The starting design was an 88-residue minibinder set against an SDR family oxidoreductase from Pseudomonadota.

Target sequence: MPGAGIYAATKSALLAIMRTLAVECGPRGIRVNAVSPGVILTPMAASALPKDTVNALASRSLLQRNGVPDDISGTVAWLLSDDASYVTGQEIMVDGCFNIGGMRQ

Starting design: EIVFDDDESELFGLNVAEAVENNKGKVQLVLVIFPDDDDDDDDSSSGVLLQLILVDPNGKVTTILIPVKVKEADEVYELIRRLIDRLQ

Co-folded model of the target and the binder:
């Protein structure tokens, strides 16, 4: 697909930026991390898609469901809190292990 | 990775306020990386829709949404550096 390589390249560049910022800001006590969501459906998006499509997407995650915005918000809130005080320079996949789940079929 | 989100005005902020209570007075930053859909022109670049989420030393959360193409990486880096310094 045109554009898939551009997405991957752009994401890689931003992850490199994230790591560089983590290095530069760490001595100042500033943590910098990234989150890469998987399939996240709002209630409106879920109702707009065919049921078979929603179910097929859900079955590709190990958790056997699609994500919702709150699945992302919780990890972001954690990363921004002192509960993540030793976590910096990391990409956290919040995707129900979607890519690996798909490979098991 | 596939992300399907049609409510960007909410910015996944429902539970982020709890981080405010557990912050030791330093700026913290999360980059949330989404695919940027090509729904207008055919000459579009499928890049990233970047959501920057920062908490400042007073616990105030700032969220900024930026469409990013690969050639703009230096501009994004500099923007984030300036933002961190301003909020610190």
């Amino acid at each position: 697909m045109p554009g898939a390589g551009i997405y991957a390249a752009t994401k890689s560049a931003l992850l490199a930026i994230m790591r560089t910022l983590a290095v530069e800001c760490g001595p100042r006590g500033i943590r910098v991390n990234a989150v890469s969501p998987g399939v996240i459906l709002t209630p409106m998006a879920a109702s707009a898609l065919p049921k078979d499509t929603v179910n097929a997407l859900a079955s590709r995650s190990l958790l056997q469901r699609n994500g919702v915005p709150d699945d992302i918000s919780g990890t972001v809130a954690w990363l921004l809190s002192d509960d993540a005080s030793y976590v910096t320079g990391q990409e956290i996949m919040v995707d129900g292990c979607f890519n690996i789940g798909g490979m098991r079929q | 990775e596939i992300v399907f989100d049609d409510d960007e005005s909410e910015l996944f902020g429902l539970n982020v306020a709890e981080a405010v209570e557990n912050n030791k007075g330093k700026v913290q930053l999360v980059l949330v990386i989404f695919p940027d859909d090509d729904d207008d022109d055919d000459d579009s670049s499928s890049g990233v829709l970047l959501q920057l989420i920062l908490v400042d030393p007073n616990g105030k959360v700032t969220t900024i949404l930026i469409p990013v193409k690969v050639k703009e990486a230096d501009e994004v880096y500099e923007l984030i550096r300036r933002l961190i310094d301003r909020l610190q």

The binder's first strand paired with a target strand, with binder L29, L31 and I33 making backbone hydrogen bonds along target R31, N33 and V35. Its other strands and its helix covered the target helix carrying T10, L14, I17 and L21, while binder V30 and V55 lay against target L80. All structures and changes in binding described here were computed, and none was checked by experiment.

Round 1 swapped the binder's V to I at position 30 and S to F at position 46, and scored level with the start. I30 still lay against target V76, L79 and L80 but left V35. F46 reached target M1 and Y7 while losing the backbone hydrogen bond to Y7, so gains and losses may have cancelled.

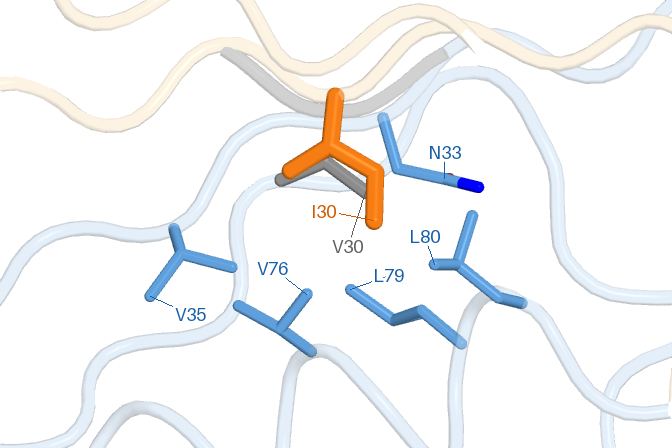
V to I at binder position 30 near target V35, V76, L79 and L80, with the old side chain gray, the new one orange and target residues blue. Dashes in these pictures mark polar contacts in a single prediction; the text counts only contacts that most of the models share.

Round 2 swapped L to V at position 29 and V to A at position 48, and was predicted to bind more tightly. V29 kept the same strand pairing and contact with target V32. A48 held target Y7 and T10 but gave up K11 and L14, and binder I33 now reached L14. Valine suits a strand, and smaller side chains may have let the surfaces settle together, though neither swap was tested alone. Both entered the running best.

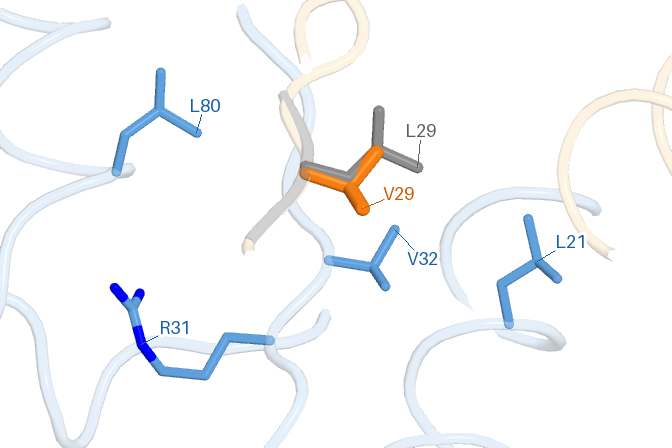
L to V at binder position 29, with target L21, R31, V32 and L80.

Round 3 swapped V to I at position 29, V to G at 68, Y to N at 77 and R to A at 81. It scored far below the running best. G68 all but lost target T10 and L14, and N77 kept I17 but lost L21 and the hydrogen bond to E24. Stripping nonpolar cover from the target helix was a likely cost, although the larger I29 could also have contributed.

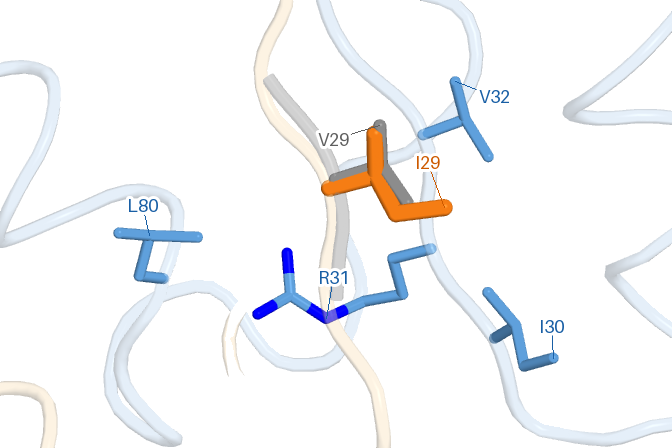
V to I at binder position 29, with target I30, R31, V32 and L80.

Round 4, with V to I at position 30 and Q to D at position 88, left predicted binding essentially unchanged. I30 again lost target V35. At the binder's end, D88 replaced a hydrogen bond to target R28 with a salt bridge, which may have been too exposed to water to add much.

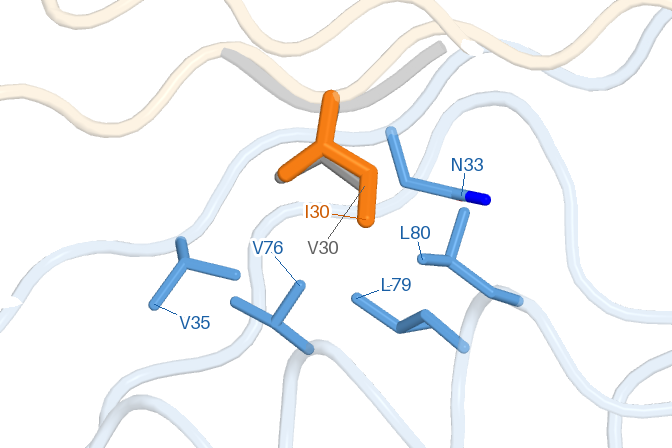
V to I at binder position 30, with target V35, V76, L79 and L80.

Round 5 swapped S to Q at position 45 and S to A at position 46, and tied with the running best. Both loop serines had only grazed target I6, and neither replacement did more, so there was probably little at stake.

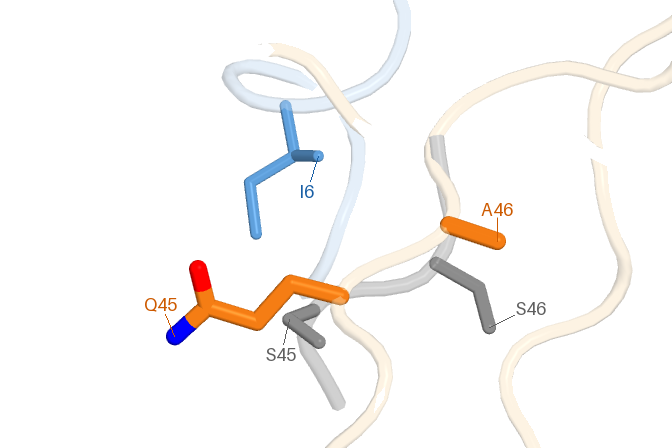
S to Q at binder position 45 and S to A at 46, with target I6.

Round 6 swapped A to W at position 19, Q to K at 28, and S to F at both 45 and 46. The score hardly moved. K28 traded hydrogen bonds with target G29 and R31 for a salt bridge to D82. Of the new aromatic side chains, only F46 found a firm contact, with target G3.

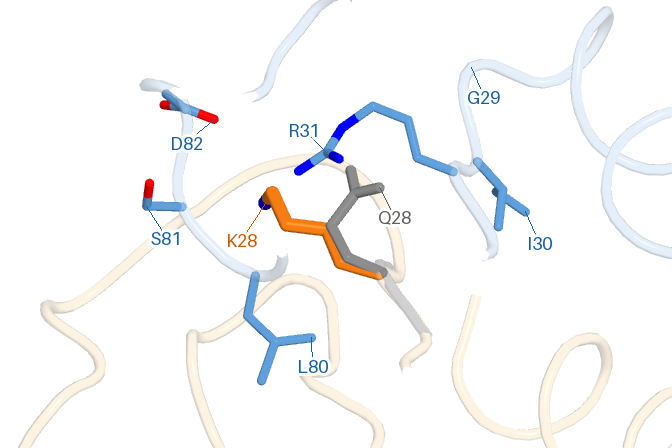
Q to K at binder position 28, with target G29, R31, L80 and D82.

In round 7, K to H at position 26 and R to K at position 81 also scored on a par with the running best. H26 settled against target G29, which the lysine had only brushed, and position 81 stayed on the fringe near target L21.

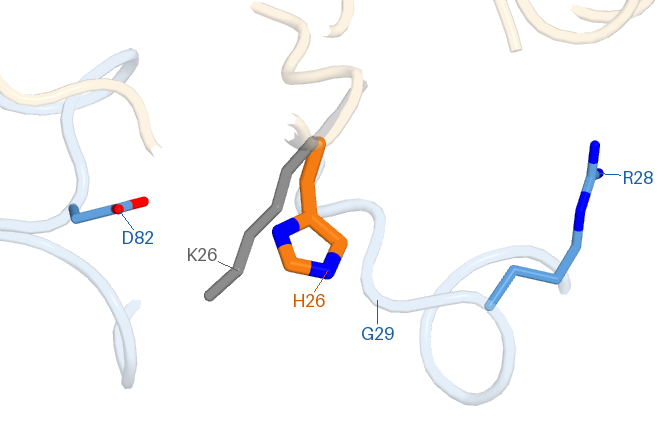
K to H at binder position 26, with target R28, G29 and D82.

Round 8 swapped D to E at position 6 and F to M at position 34, with no clear change in predicted binding. E6 came only loosely near target M44 and A45. M34 took over the contact with target P37, suggesting that an aromatic ring was unnecessary there.

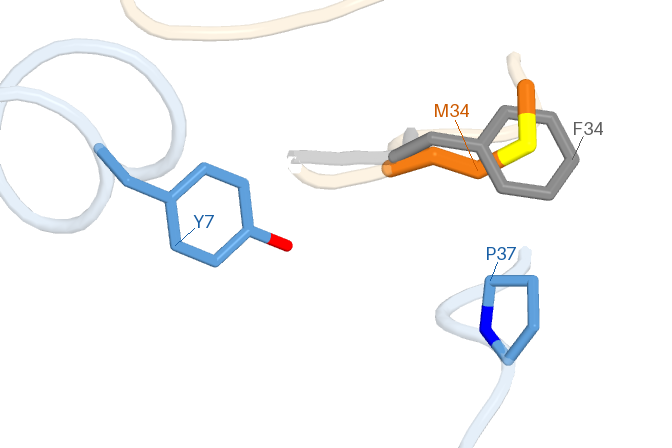
F to M at binder position 34, with target Y7 and P37.

Round 9 swapped I to F at position 2, D to T at 6, I to E at 33 and G to F at 47, and was predicted to bind more weakly. E33 kept its backbone pairing and hydrogen-bonded to target Y7, but lost the isoleucine's contacts with K11 and L15. A charge in this largely nonpolar site plausibly cost more than was gained by F2 pairing with the backbone of target I40. T6 and F47 had little or no contact.

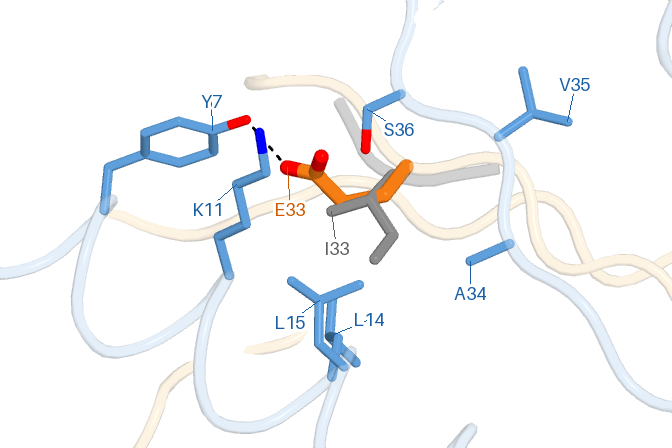
I to E at binder position 33, with target Y7, K11, L14, L15 and V35.

Round 10 swapped V to W at position 29 and V to Q at position 70, and scored far below the running best. W29 retained the valine's contacts, so these did not explain the drop, though its bulk may have been hard to accommodate. Q70 exchanged nonpolar contact with target A9 and T10 for a backbone hydrogen bond to T10.

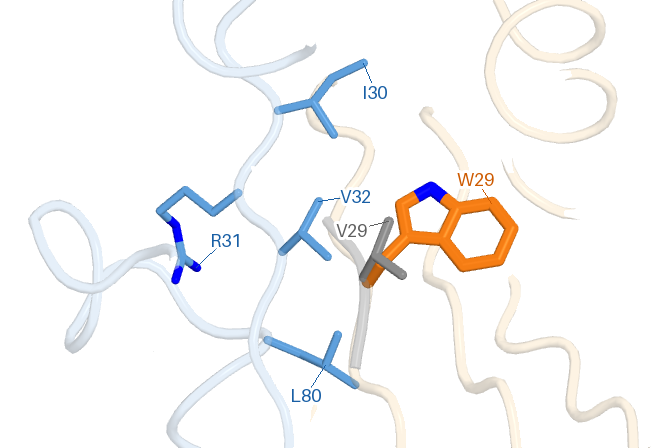
V to W at binder position 29, with target I30, R31, V32 and L80.

Round 11 swapped G to P at position 13, N to K at 23, Q to V at 28 and F to E at 34. It scored above the running best, and all four swaps were carried forward. V28 stayed against target R31 and L80 without the glutamine's hydrogen bonds, K23 withdrew from L80 and S81, and P13 lay off the interface. E34 left target P37, while binder L11 moved onto P37 and I72. A more strand-friendly residue at 28 and a better-seated loop could account for the gain, but no single swap could be credited.

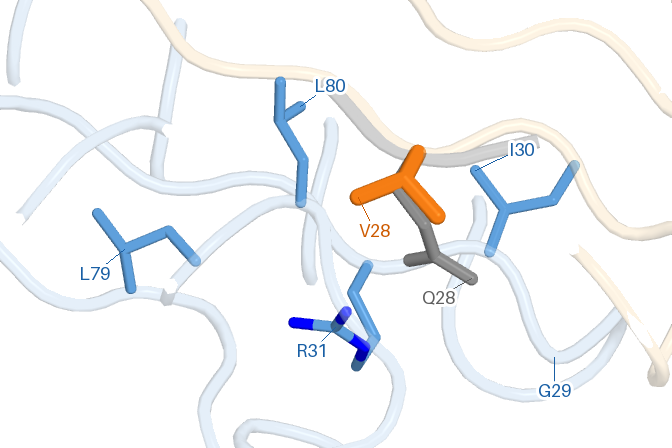
Q to V at binder position 28, with target G29, R31 and L80.

Round 12 swapped K to Q at position 26, V to I at 29, A to I at 48 and A to V at 73, and was predicted to bind more weakly. Q26 moved from target R28 and G29 to R31, and V73 remained marginal. I48 reached target K11 and L14, but binder P35, L50 and V68 lost their respective contacts with Y7, L14 and T10. The larger side chain may have propped its neighbors away, mirroring round 2, although position 29 had grown too.

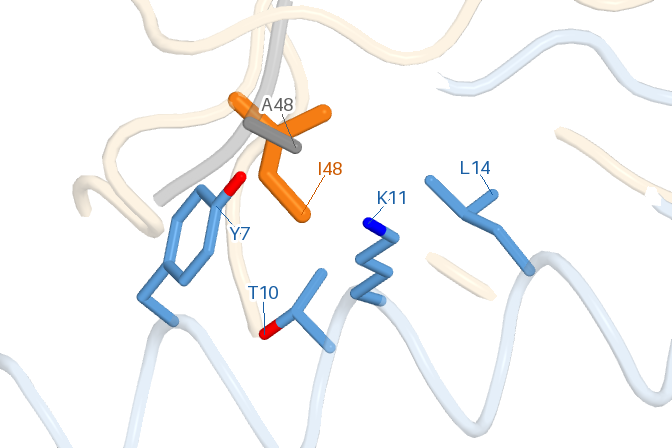
A to I at binder position 48, with target Y7, T10, K11 and L14.

Round 13 combined K to R at position 23, K to N at 26, S to Y at 44 and V to Q at 70, and scored about even with the running best. R23 formed a salt bridge with target D82 but approached the like-charged R31. N26 moved its hydrogen bond from the backbone of target R28 to that of G29, and Y44 only skimmed I6. Q70 behaved as before and was tolerated here, pointing to W29 as the likelier cause of the loss in round 10.

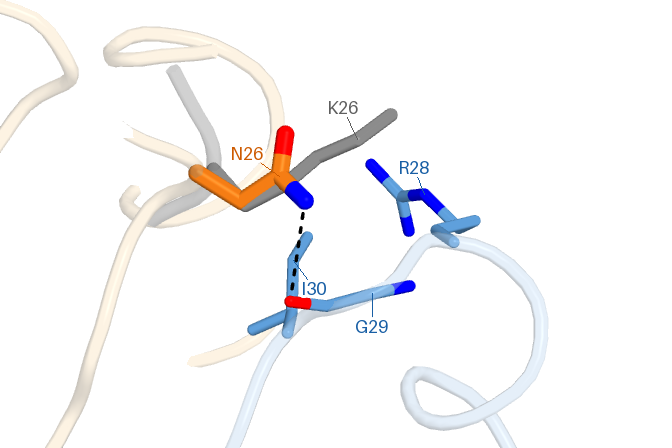
K to N at binder position 26, with target R28, G29 and I30.

Round 14 swapped N to T at position 15, V to F at 30, P to M at 35 and V to D at 70. Predicted binding weakened. The binder shifted, with F30 leaving target V76, L79 and L80 for the side bearing M18 and L21, and taking over the backbone pairing with N33 and V35. This suggested that the strand had slipped out of register. T15, M35 and D70 all lost their predecessors' hold on the target.

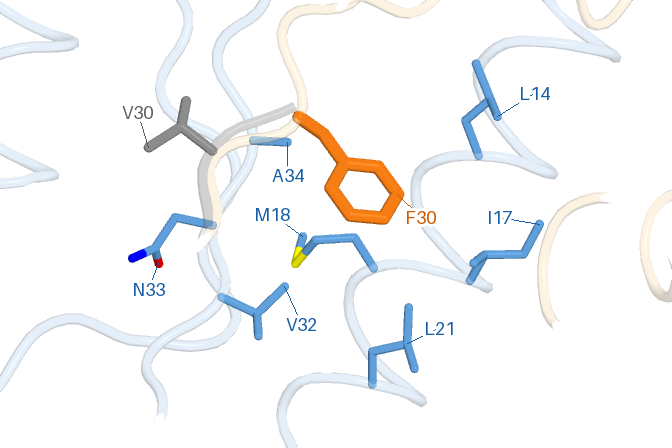
V to F at binder position 30, with target I17, M18, L21, V32, N33 and A34.

Round 15 swapped L to E at position 11, N to K at 15, and V to I at both 30 and 32, and scored below the running best. The strand again appeared to slip, with I30 and I32 assuming roles previously held by binder L31 and I33. E11 abandoned the nonpolar patch of target P37, I40, P69 and I72, and K15 lost the hydrogen bond to S73. Since I30 had been tolerated earlier, the lost loop anchors or I32 were the likelier causes.

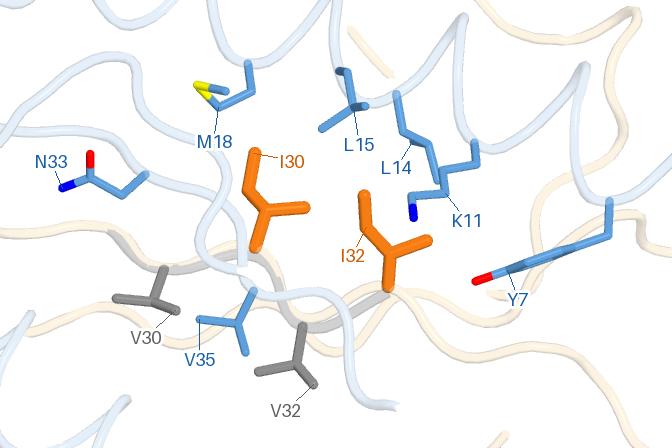
V to I at binder positions 30 and 32, with target Y7, K11, L14, L15, M18, N33 and V35.

Round 16 swapped N to E at position 15, E to V at 34, S to Q at 46 and Y to M at 77, and predicted binding held steady. E15 kept the backbone hydrogen bond to target S73, and Q46 stayed clear of the target. V34 reclaimed target P37 as binder L11 left it. M77 covered target I17, T20 and L21, and binder R81 formed a salt bridge with E24, perhaps replacing the tyrosine's hydrogen bond.

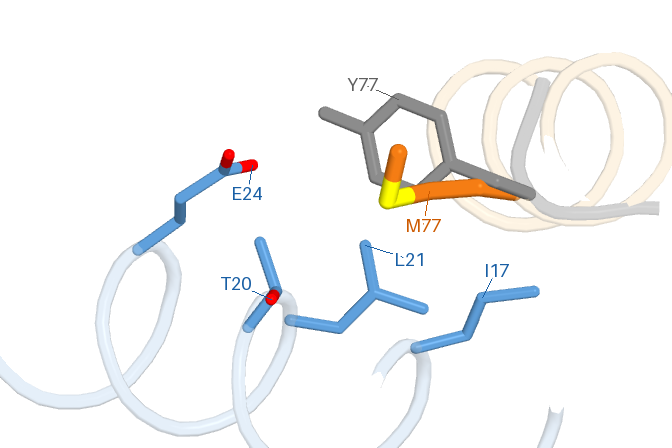
Y to M at binder position 77, with target I17, T20, L21 and E24.

The best design overall came from round 11. It scored above the start, with a confidently modelled interface, and carried L to V at position 29 and V to A at 48, together with G to P at 13, N to K at 23, Q to V at 28 and F to E at 34.

Final design: EIVFDDDESELFPLNVAEAVENKKGKVVVVLVIEPDDDDDDDDSSSGALLQLILVDPNGKVTTILIPVKVKEADEVYELIRRLIDRLQ

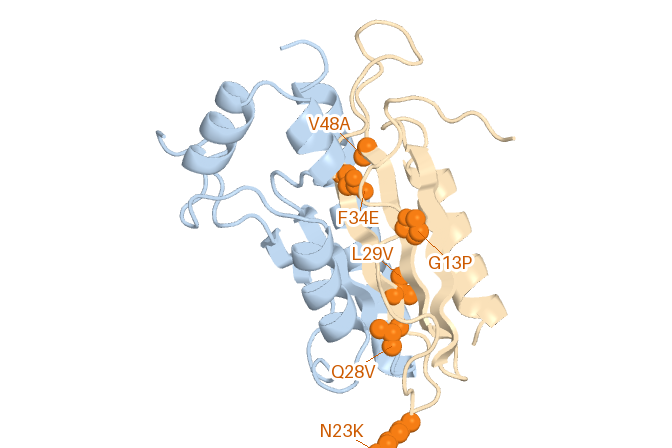
The whole final complex, with the target pale blue, the binder pale orange and the side chains that differ from the start as orange spheres.

For this target, the predictions favored a nonpolar binder strand across positions 28 to 33, paired in register with target R31, N33 and V35. They favored valine at 29, valine or isoleucine at 30 against target V76, L79 and L80, and isoleucine at 33 against K11, L14 and L15. On the target helix, the preferred arrangement was a small alanine at binder position 48, nonpolar cover from L50 and V68, and a long side chain such as tyrosine or methionine at 77 over target I17 and L21. Binder L11 supplied a nonpolar loop anchor near target P37 and I72, whereas positions 23, 26, 44 to 46 and 88 tolerated varied swaps without clear benefit.

The features to avoid, each inferred from combined swaps, were anything larger than valine at binder position 29, bulk at 48, an aromatic ring at 30, a charge at 11 or 33, and the loss of nonpolar surface at 68 and 77. Added peripheral salt bridges brought no clear predicted gain, and the predictions favored a close nonpolar fit around the paired strand.